Biochemist: Let's begin with the starting design, a 65-residue minibinder against a group II intron maturase-specific domain-containing protein from Paenibacillus.

The target sequence is: MSLPREKVKKQSKMNIYAYPKDKSIQSFMDTIRTRTHRRIPLTVFELIDSINPVIRGWGNYFRKAHVRKLFNRLQRWIIRRIWSHRFKRWRNTGWKKLPESILYSKYKLVNLLSLIPDLNLWTAPRG

The starting binder is: MSKKKKEKMIKLLMKYVKEVRKKDPNIDDDELEDLLWNYIYDLANDKISEYDAFKIIEIVMKRAQ

Predicted starting complex, target first:
């Protein structure tokens, strides 16, 4: 009976899509935090242009794992970082003056959730 | 952050979730998580790393399901 090839192939596929380790999440967050520090003299457009490649690169690497909840949490934190830079404070910032819909439409912020492949797009919640 | 301090913060945040949901039973998870981001820095007197806050909030949101 010929078993090993099909089993090895299946097992290899199941291991391709590793969930991000804590060190990787922390490193991603540190990179975003560094590029959105309050003292950086960038406009909102320039700030978002500086972080979009980081978001896209890290997100594309992990997008096939089971990451929807993680990406949503990280995305909301990224938006909070942008507000902190724009309004020079961490708390109670941004929602009225710079809502997230404007960050996506006008400023072209990359959304981590948009990178996730969705084989059943009709039933998937929009992030 | 020590395990004991982390568990204490988790307990305080869980209490806060209950209070928020009592006042707004229909609050969605994203809005609740945003409130937790504000509150955790008040609890920590601004002395918590963003990564530690992120992990604690993740735990709280999972337990509050």
């Amino acid at each position: 009976m010929s078993l090993p090839r099909e089993k090895v192939k299946k097992q290899s596929k199941m291991n391709i899509y590793a969930y991000p380790k804590d060190k990787s999440i922390q490193s991603f967050m540190d990179t975003i935090r560094t590029r959105t520090h309050r003292r950086i003299p960038l406009t909102v457009f320039e700030l978002i242009d500086s972080i979009n490649p980081v978001i896209r690169g890290w997100g594309n690497y992990f997008r096939k794992a089971h990451v929807r909840k993680l990406f949503n949490r990280l995305q909301r934190w990224i938006i909070r970082r942008i507000w902190s830079h724009r309004f020079k404070r961490w708390r109670n910032t941004g929602w009225k003056k710079l809502p997230e819909s404007i960050l996506y439409s006008k400023y072209k912020l990359v959304n981590l959730l948009s990178l996730i492949p969705d084989l059943n797009l009709w039933t998937a919640p929009r992030g | 952050m020590s395990k004991k301090k982390k568990e204490k913060m988790i307990k305080l945040l869980m209490k806060y979730v209950k209070e928020v949901r009592k006042k707004d039973p229909n609050i969605d998870d994203d809005e609740l998580e945003d409130l937790l981001w504000n509150y955790i820095y008040d609890l920590a007197n601004d002395k918590i790393s963003e990564y530690d806050a992120f992990k604690i909030i993740e735990i709280v949101m999972k337990r509050a399901q």

How does it sit?

Structural biologist: Its second and third helices face the target. On helix 2, binder D30, E33 and D34 meet target N72, R73 and R76, while binder W37 lies against target W77, R80 and W90. On helix 3, binder E50 pairs with target R81, and binder Y51 and F54 cover a patch including target I25, M29, L70 and L74. These structures and all the outcomes are computed predictions, not laboratory measurements.

Biochemist: The first round is N38I/Y41M/D42S. Where does it land relative to the start?

Structural biologist: Above it in the prediction, so it becomes the incumbent, the design that further mutations build on. All three sit in helix 2. N38 hydrogen-bonds to target R80 and N92, whereas I38 simply rests against them and R91. M41 keeps the tyrosine's packing on target W90 without its backbone hydrogen bond to R91, and S42 gives up a salt bridge to that arginine. Those polar links seem dispensable, though no one mutation can take the credit.

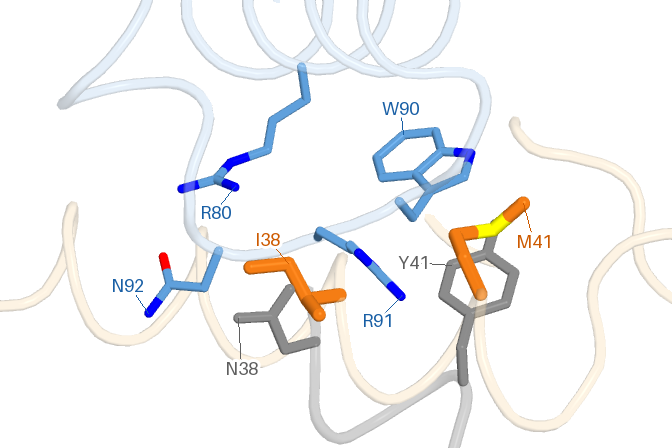
N38I and Y41M near target R80, W90, R91 and N92, with old side chains gray, new ones orange and target residues blue. Throughout, dashed lines are the polar contacts of just the one model drawn; a bond that most other predictions lack is treated as absent in the text.

Biochemist: Does D34F/I57T help or hurt?

Structural biologist: It is predicted to hurt badly. Binder D34 forms salt bridges with target R76 and R80, while I57, on helix 3, only grazes target R73. The variant has no reliable placement. A bulky ring may fit poorly between the arginines, or threonine may weaken the binder's own packing.

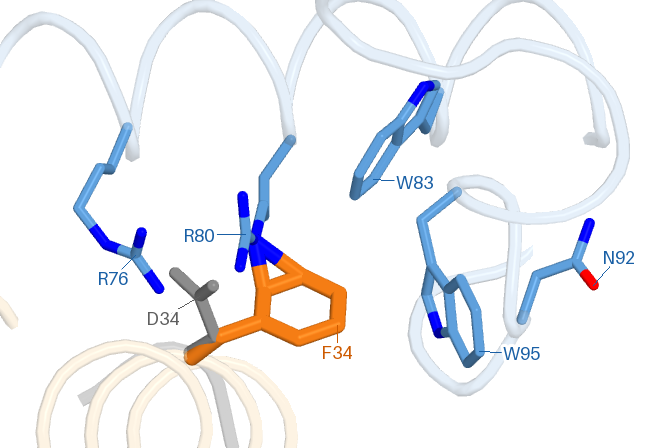
D34F with target R76, R80 and W83.

Biochemist: Might W37Y/E58Q be expected to bind more poorly?

Structural biologist: Yes, much poorer binding is expected. Binder W37 nestles against target W77 and W90, and E58, on helix 3, pairs with target R73. The smaller ring or the lost charge could matter, but the new pose is too uncertain to tell.

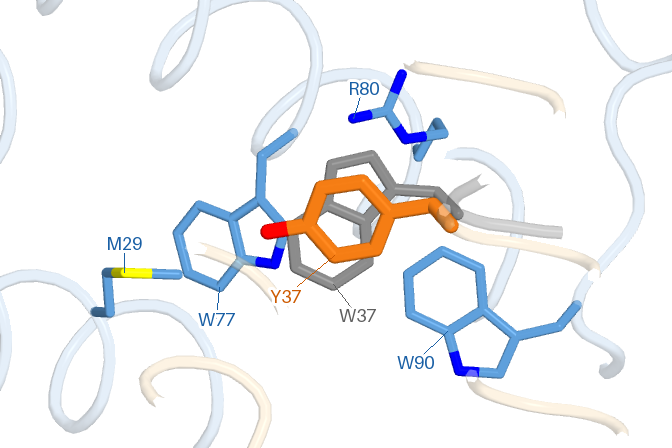
W37Y with target M29, W77, R80 and W90.

Biochemist: Where does Y51F/I57M land relative to the incumbent?

Structural biologist: Far below it, as modelled. F51 still contacts target D22, I25 and Q26 but lacks the hydroxyl that bonds to D22. M57 makes no lasting contact, and binder F54 loses a backbone hydrogen bond to target R73. These modest changes don't readily explain so large a drop.

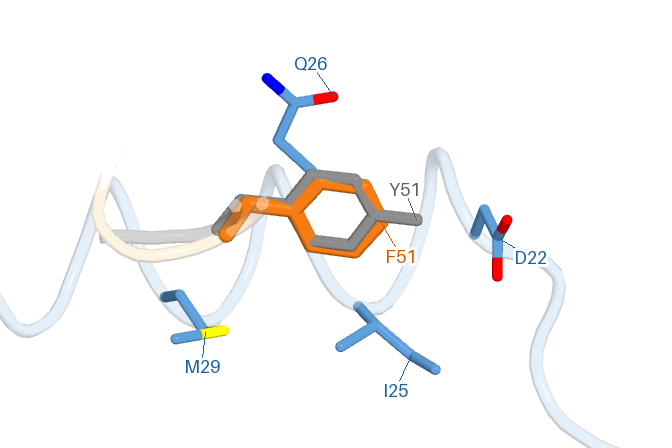
Y51F with target D22, I25, Q26 and M29.

Biochemist: Is D34Y/W37M/E50F a help or a hindrance?

Structural biologist: A major predicted hindrance, with no dependable pose. It removes the acids that pair with target R76, R80 and R81, along with the indole lying against target W77 and W90. Any of those losses could contribute.

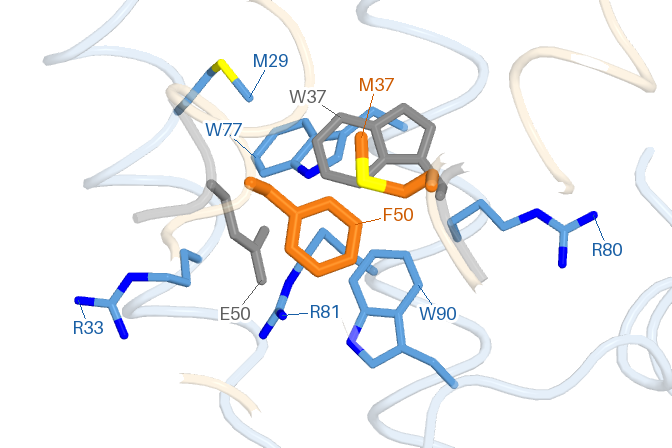
E50F and W37M laid onto the earlier pose, near target R33, W77, R81 and W90.

Biochemist: Would you expect weaker binding from L35H/E50I?

Structural biologist: Yes, far weaker in the prediction. L35, on helix 2, only brushes target N92, but binder E50 hydrogen-bonds to target W77 and pairs with R81. Isoleucine can do neither, which makes it the likelier cause, although there is no trustworthy pose to inspect.

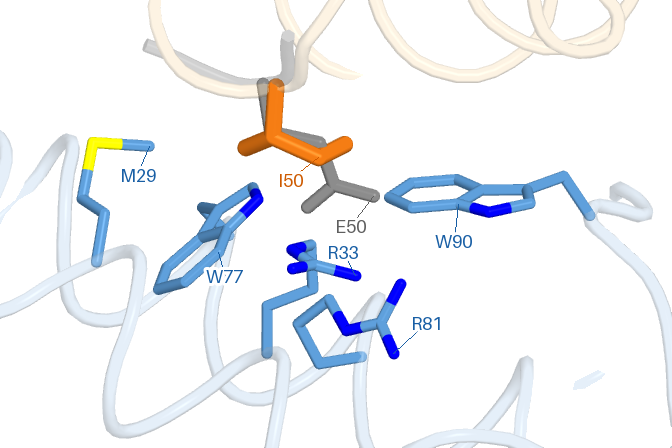
E50I laid onto the earlier pose, near target R33, W77 and R81.

Biochemist: How does D28M/Y51A compare with the incumbent?

Structural biologist: It is predicted to fall far below. Binder position 28, in a loop, has no stable target contact before or after. A51 loses the tyrosine's hold on target D22, I25 and Q26, and the binder docks differently. That patch probably needs a large side chain.

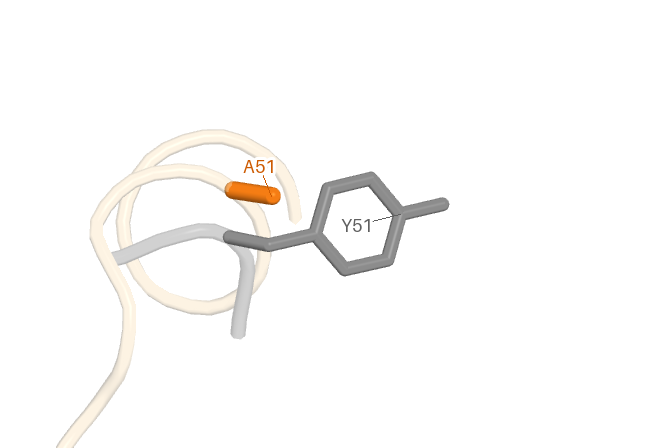
Y51A, with the old binder laid onto the variant's pose.

Biochemist: Does E33D/E50A/K55E help or hurt?

Structural biologist: It hurts greatly in the prediction, leaving the placement unresolved. E33D shortens the acid reaching target R73, E50A removes the one paired with target R81, and K55E, on helix 3, turns the partner of target D22 into a like charge. All three could disturb charge pairing.

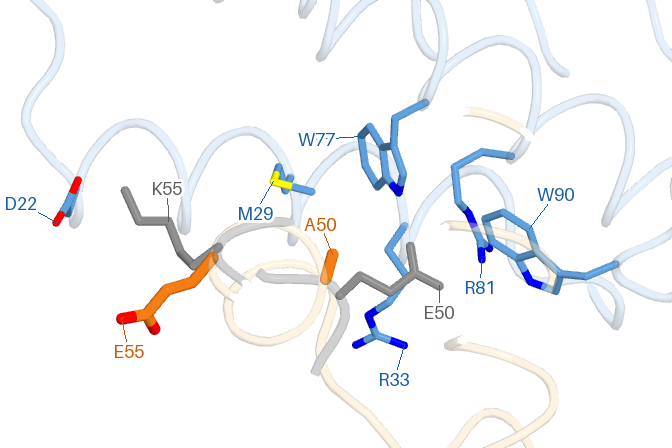
E50A and K55E laid onto the earlier pose, near target D22, R33, W77 and R81.

Biochemist: Might D28Y/D30P/I38V bind less well?

Structural biologist: Yes, it is expected to bind much less well. Y28 stays out of the interface. Binder D30 hydrogen-bonds to target N72 and leans on R76, whereas P30 only skims target R76 and R80. V38 touches target W90 in place of R80, and the salt bridge from binder K55 to target D22 disappears. The damage may be spread over several sites.

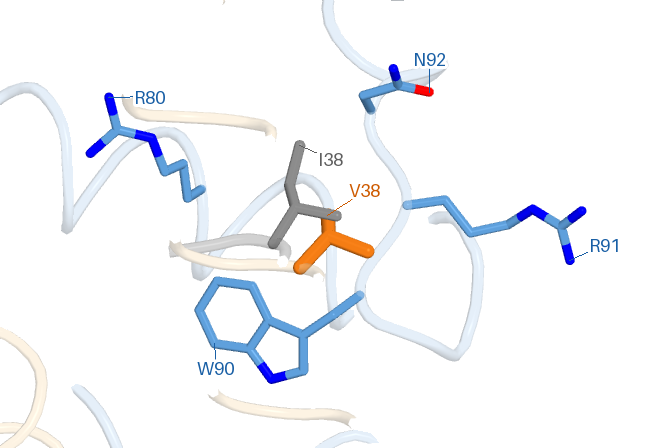
I38V with target R80, W90, R91 and N92.

Biochemist: Where does E50D/Y51F land?

Structural biologist: Above the incumbent in the prediction, and it takes over. D50 keeps the hydrogen bond to target W77 and now forms salt bridges with both R33 and R81. Binder loop residues D46 and I48 also engage target R33, so the shorter acid may draw that loop closer. F51 loses the hydrogen bond to target D22 but adds packing against M29. Since phenylalanine is accepted here, I57M looks more suspect in the earlier Y51F/I57M pair, although position 50 differs too.

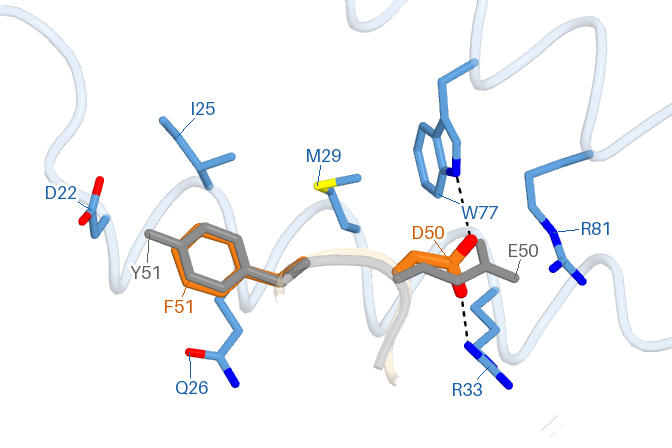
E50D and Y51F with target D22, M29, R33, W77 and R81.

Biochemist: Does D50N/F54Y help or hurt?

Structural biologist: It hurts severely, as computed. The binder adopts another pose, with N50 scarcely reaching target R76 and E100. The ring at binder position 54 leaves target M29, L70, R73 and L74 for W90. Asparagine has aspartate's size without its charge, and tyrosine brings a hydroxyl to a largely nonpolar patch, so either could be responsible.

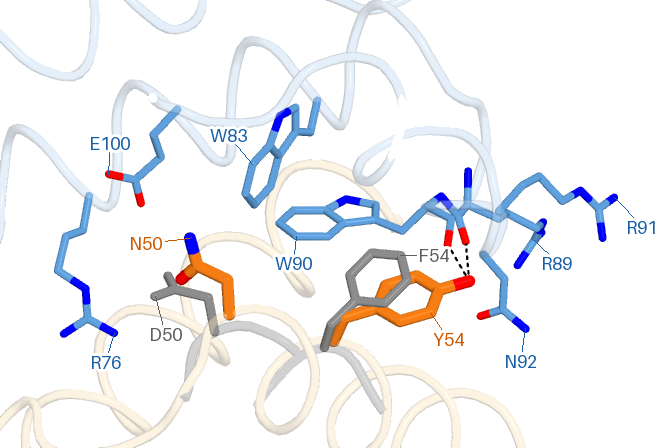
F54Y and D50N near target R76, W90 and E100, with the old binder laid onto the variant's pose.

Biochemist: Should we expect poorer binding from D30L/I38E/M41F?

Structural biologist: No, predicted binding is similar, and the incumbent stays. L30 retains contact with target R76 but drops the hydrogen bond to N72. E38 trades packing for a hydrogen bond to target N92, and F41 lies on target W90 as methionine does. Binder D34 gains a backbone hydrogen bond to target N92, while the binder's loop releases target R33. Gains and losses may cancel.

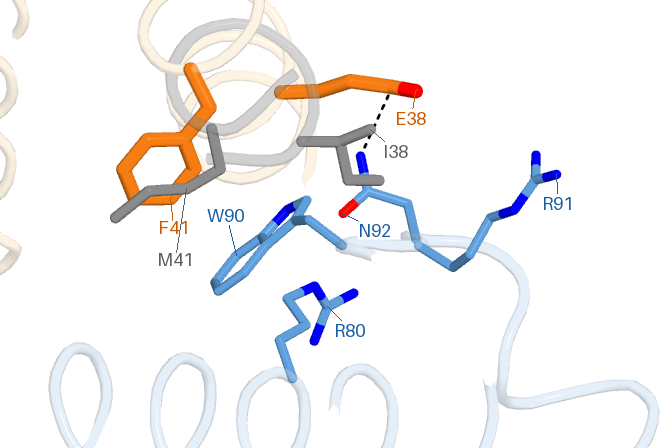
I38E and M41F with target R80, W90, R91 and N92.

Biochemist: Where does D46L/S49N/D50Q stand against the incumbent?

Structural biologist: Far below it, by prediction. In the binder's loop, L46 loses the salt bridge to target R33, and N49 loses serine's faint contact there. The pose shifts, and Q50 meets target W83 instead of R33, W77 and R81. Removing two acids plausibly frees this end from the arginines.

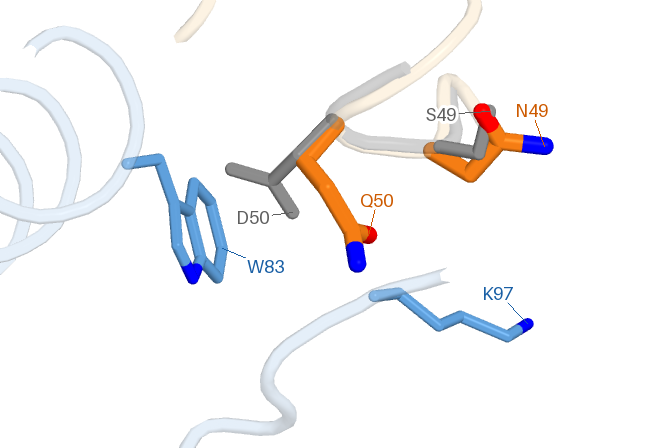
D50Q and S49N near target W83 and K97, with the old binder laid onto the variant's pose.

Biochemist: Does D34L/K55F/E58P help or hurt?

Structural biologist: Neither, in the prediction, so it isn't carried forward. L34 lies against target W77 and R80 instead of pairing with R76 and R80. F55 and P58 lose the salt bridges to target D22 and R73. The contacts don't explain the tie, and because the binder sits differently, these mutations may not be harmless in the incumbent's pose.

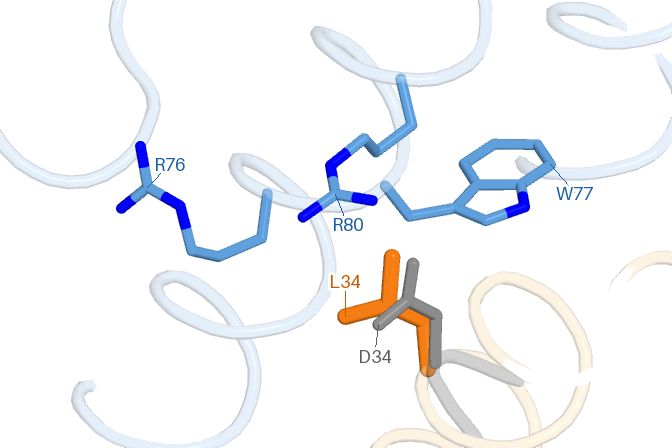
D34L near target R76, W77 and R80, with the old binder laid onto the variant's pose.

Biochemist: Might I38D/M61I bind more poorly?

Structural biologist: No, it is predicted to bind better and becomes the incumbent. Where I38 offers only packing, D38 forms a salt bridge with target R80 and a hydrogen bond to W90 while still touching N92. Binder position 61, on helix 3, has no persistent target contact either way. The aspartate is the likelier cause, though I61 could act within the binder.

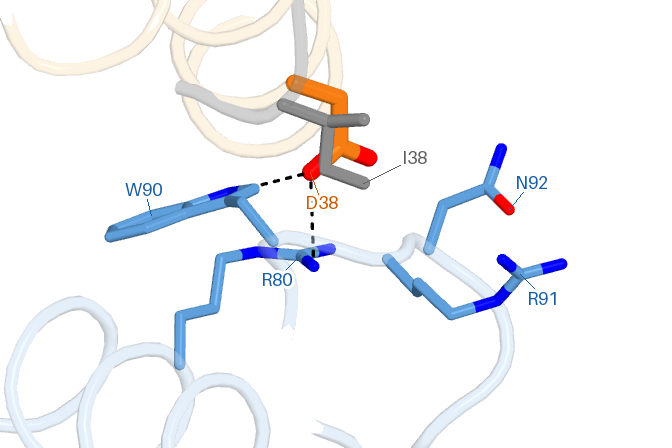
I38D with target R80, W90, R91 and N92.

Biochemist: Where does D38E/D50W land?

Structural biologist: Far below the incumbent, as modelled. The binder reorients, with W50 leaving target R33 and R81 for the patch around I25, M29, L70 and L74, and E38 holding nothing steadily. Glutamate at binder position 38 is tolerated in an earlier round, so I suspect the bulky, uncharged tryptophan.

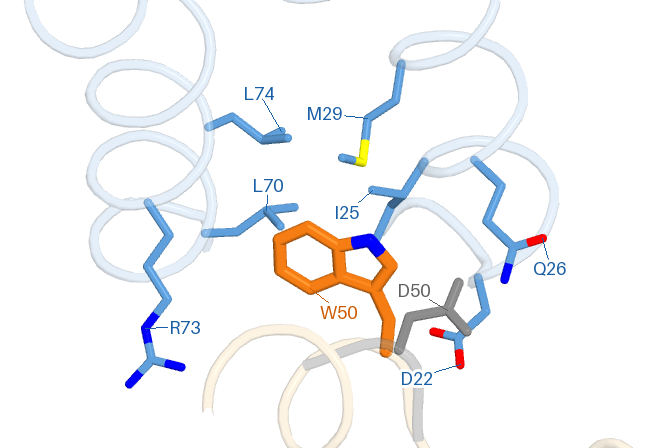
D50W near target I25, M29, L70 and L74, with the old binder laid onto the variant's pose.

Biochemist: Does F51I/F54M help or hurt?

Structural biologist: It is predicted to hurt. Both side chains stay on their patch, and M54 picks up target I25, but neither reaches target M29. Binder W37 also loses contact with target M29 and W90. Aromatic rings seem to cover this surface better than these aliphatic replacements.

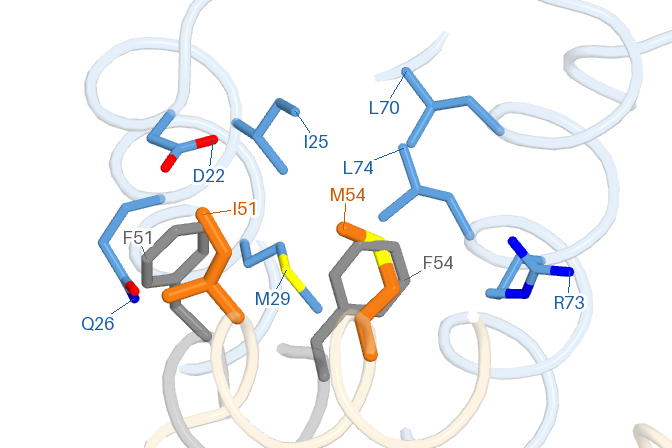
F54M and F51I with target I25, M29, L70 and L74.

Biochemist: Which design comes out best overall?

Structural biologist: The incumbent after I38D/M61I. Relative to the start it carries N38D/Y41M/D42S/E50D/Y51F/M61I, and it is predicted to be far better, with a confidently modelled interface.

Its sequence is: MSKKKKEKMIKLLMKYVKEVRKKDPNIDDDELEDLLWDYIMSLANDKISDFDAFKIIEIVIKRAQ

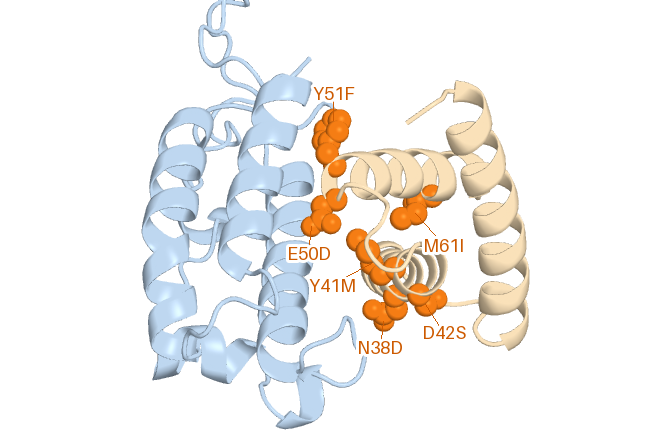
The whole final complex, with the target pale blue, the binder pale orange and side chains that differ from the start as orange spheres.

Biochemist: So what does this target want from a binder?

Structural biologist: The predictions favor acids facing its arginines and aromatic rings on its nonpolar surface. The clearest case is binder position 50, where aspartate joins target R33, W77 and R81. Every variant without an acid there fares far worse, although each carries other mutations. Aspartate also appears to suit binder position 38, beside target R80 and W90, though that site is more permissive.

For packing, they favor phenylalanines at binder positions 51 and 54, over target I25, M29, L70 and L74, and tryptophan at binder position 37, against target M29, W77 and W90. Binder position 41 accepts methionine or phenylalanine against target W90. Binder D30, E33, D34, K55 and E58 add polar contacts whose individual worth is less clear.

The predictions argue against neutralizing position 50, replacing the aromatic rings with smaller or aliphatic side chains, or putting a bulky aromatic at position 34, though each of those lessons rests on mutations made in combination.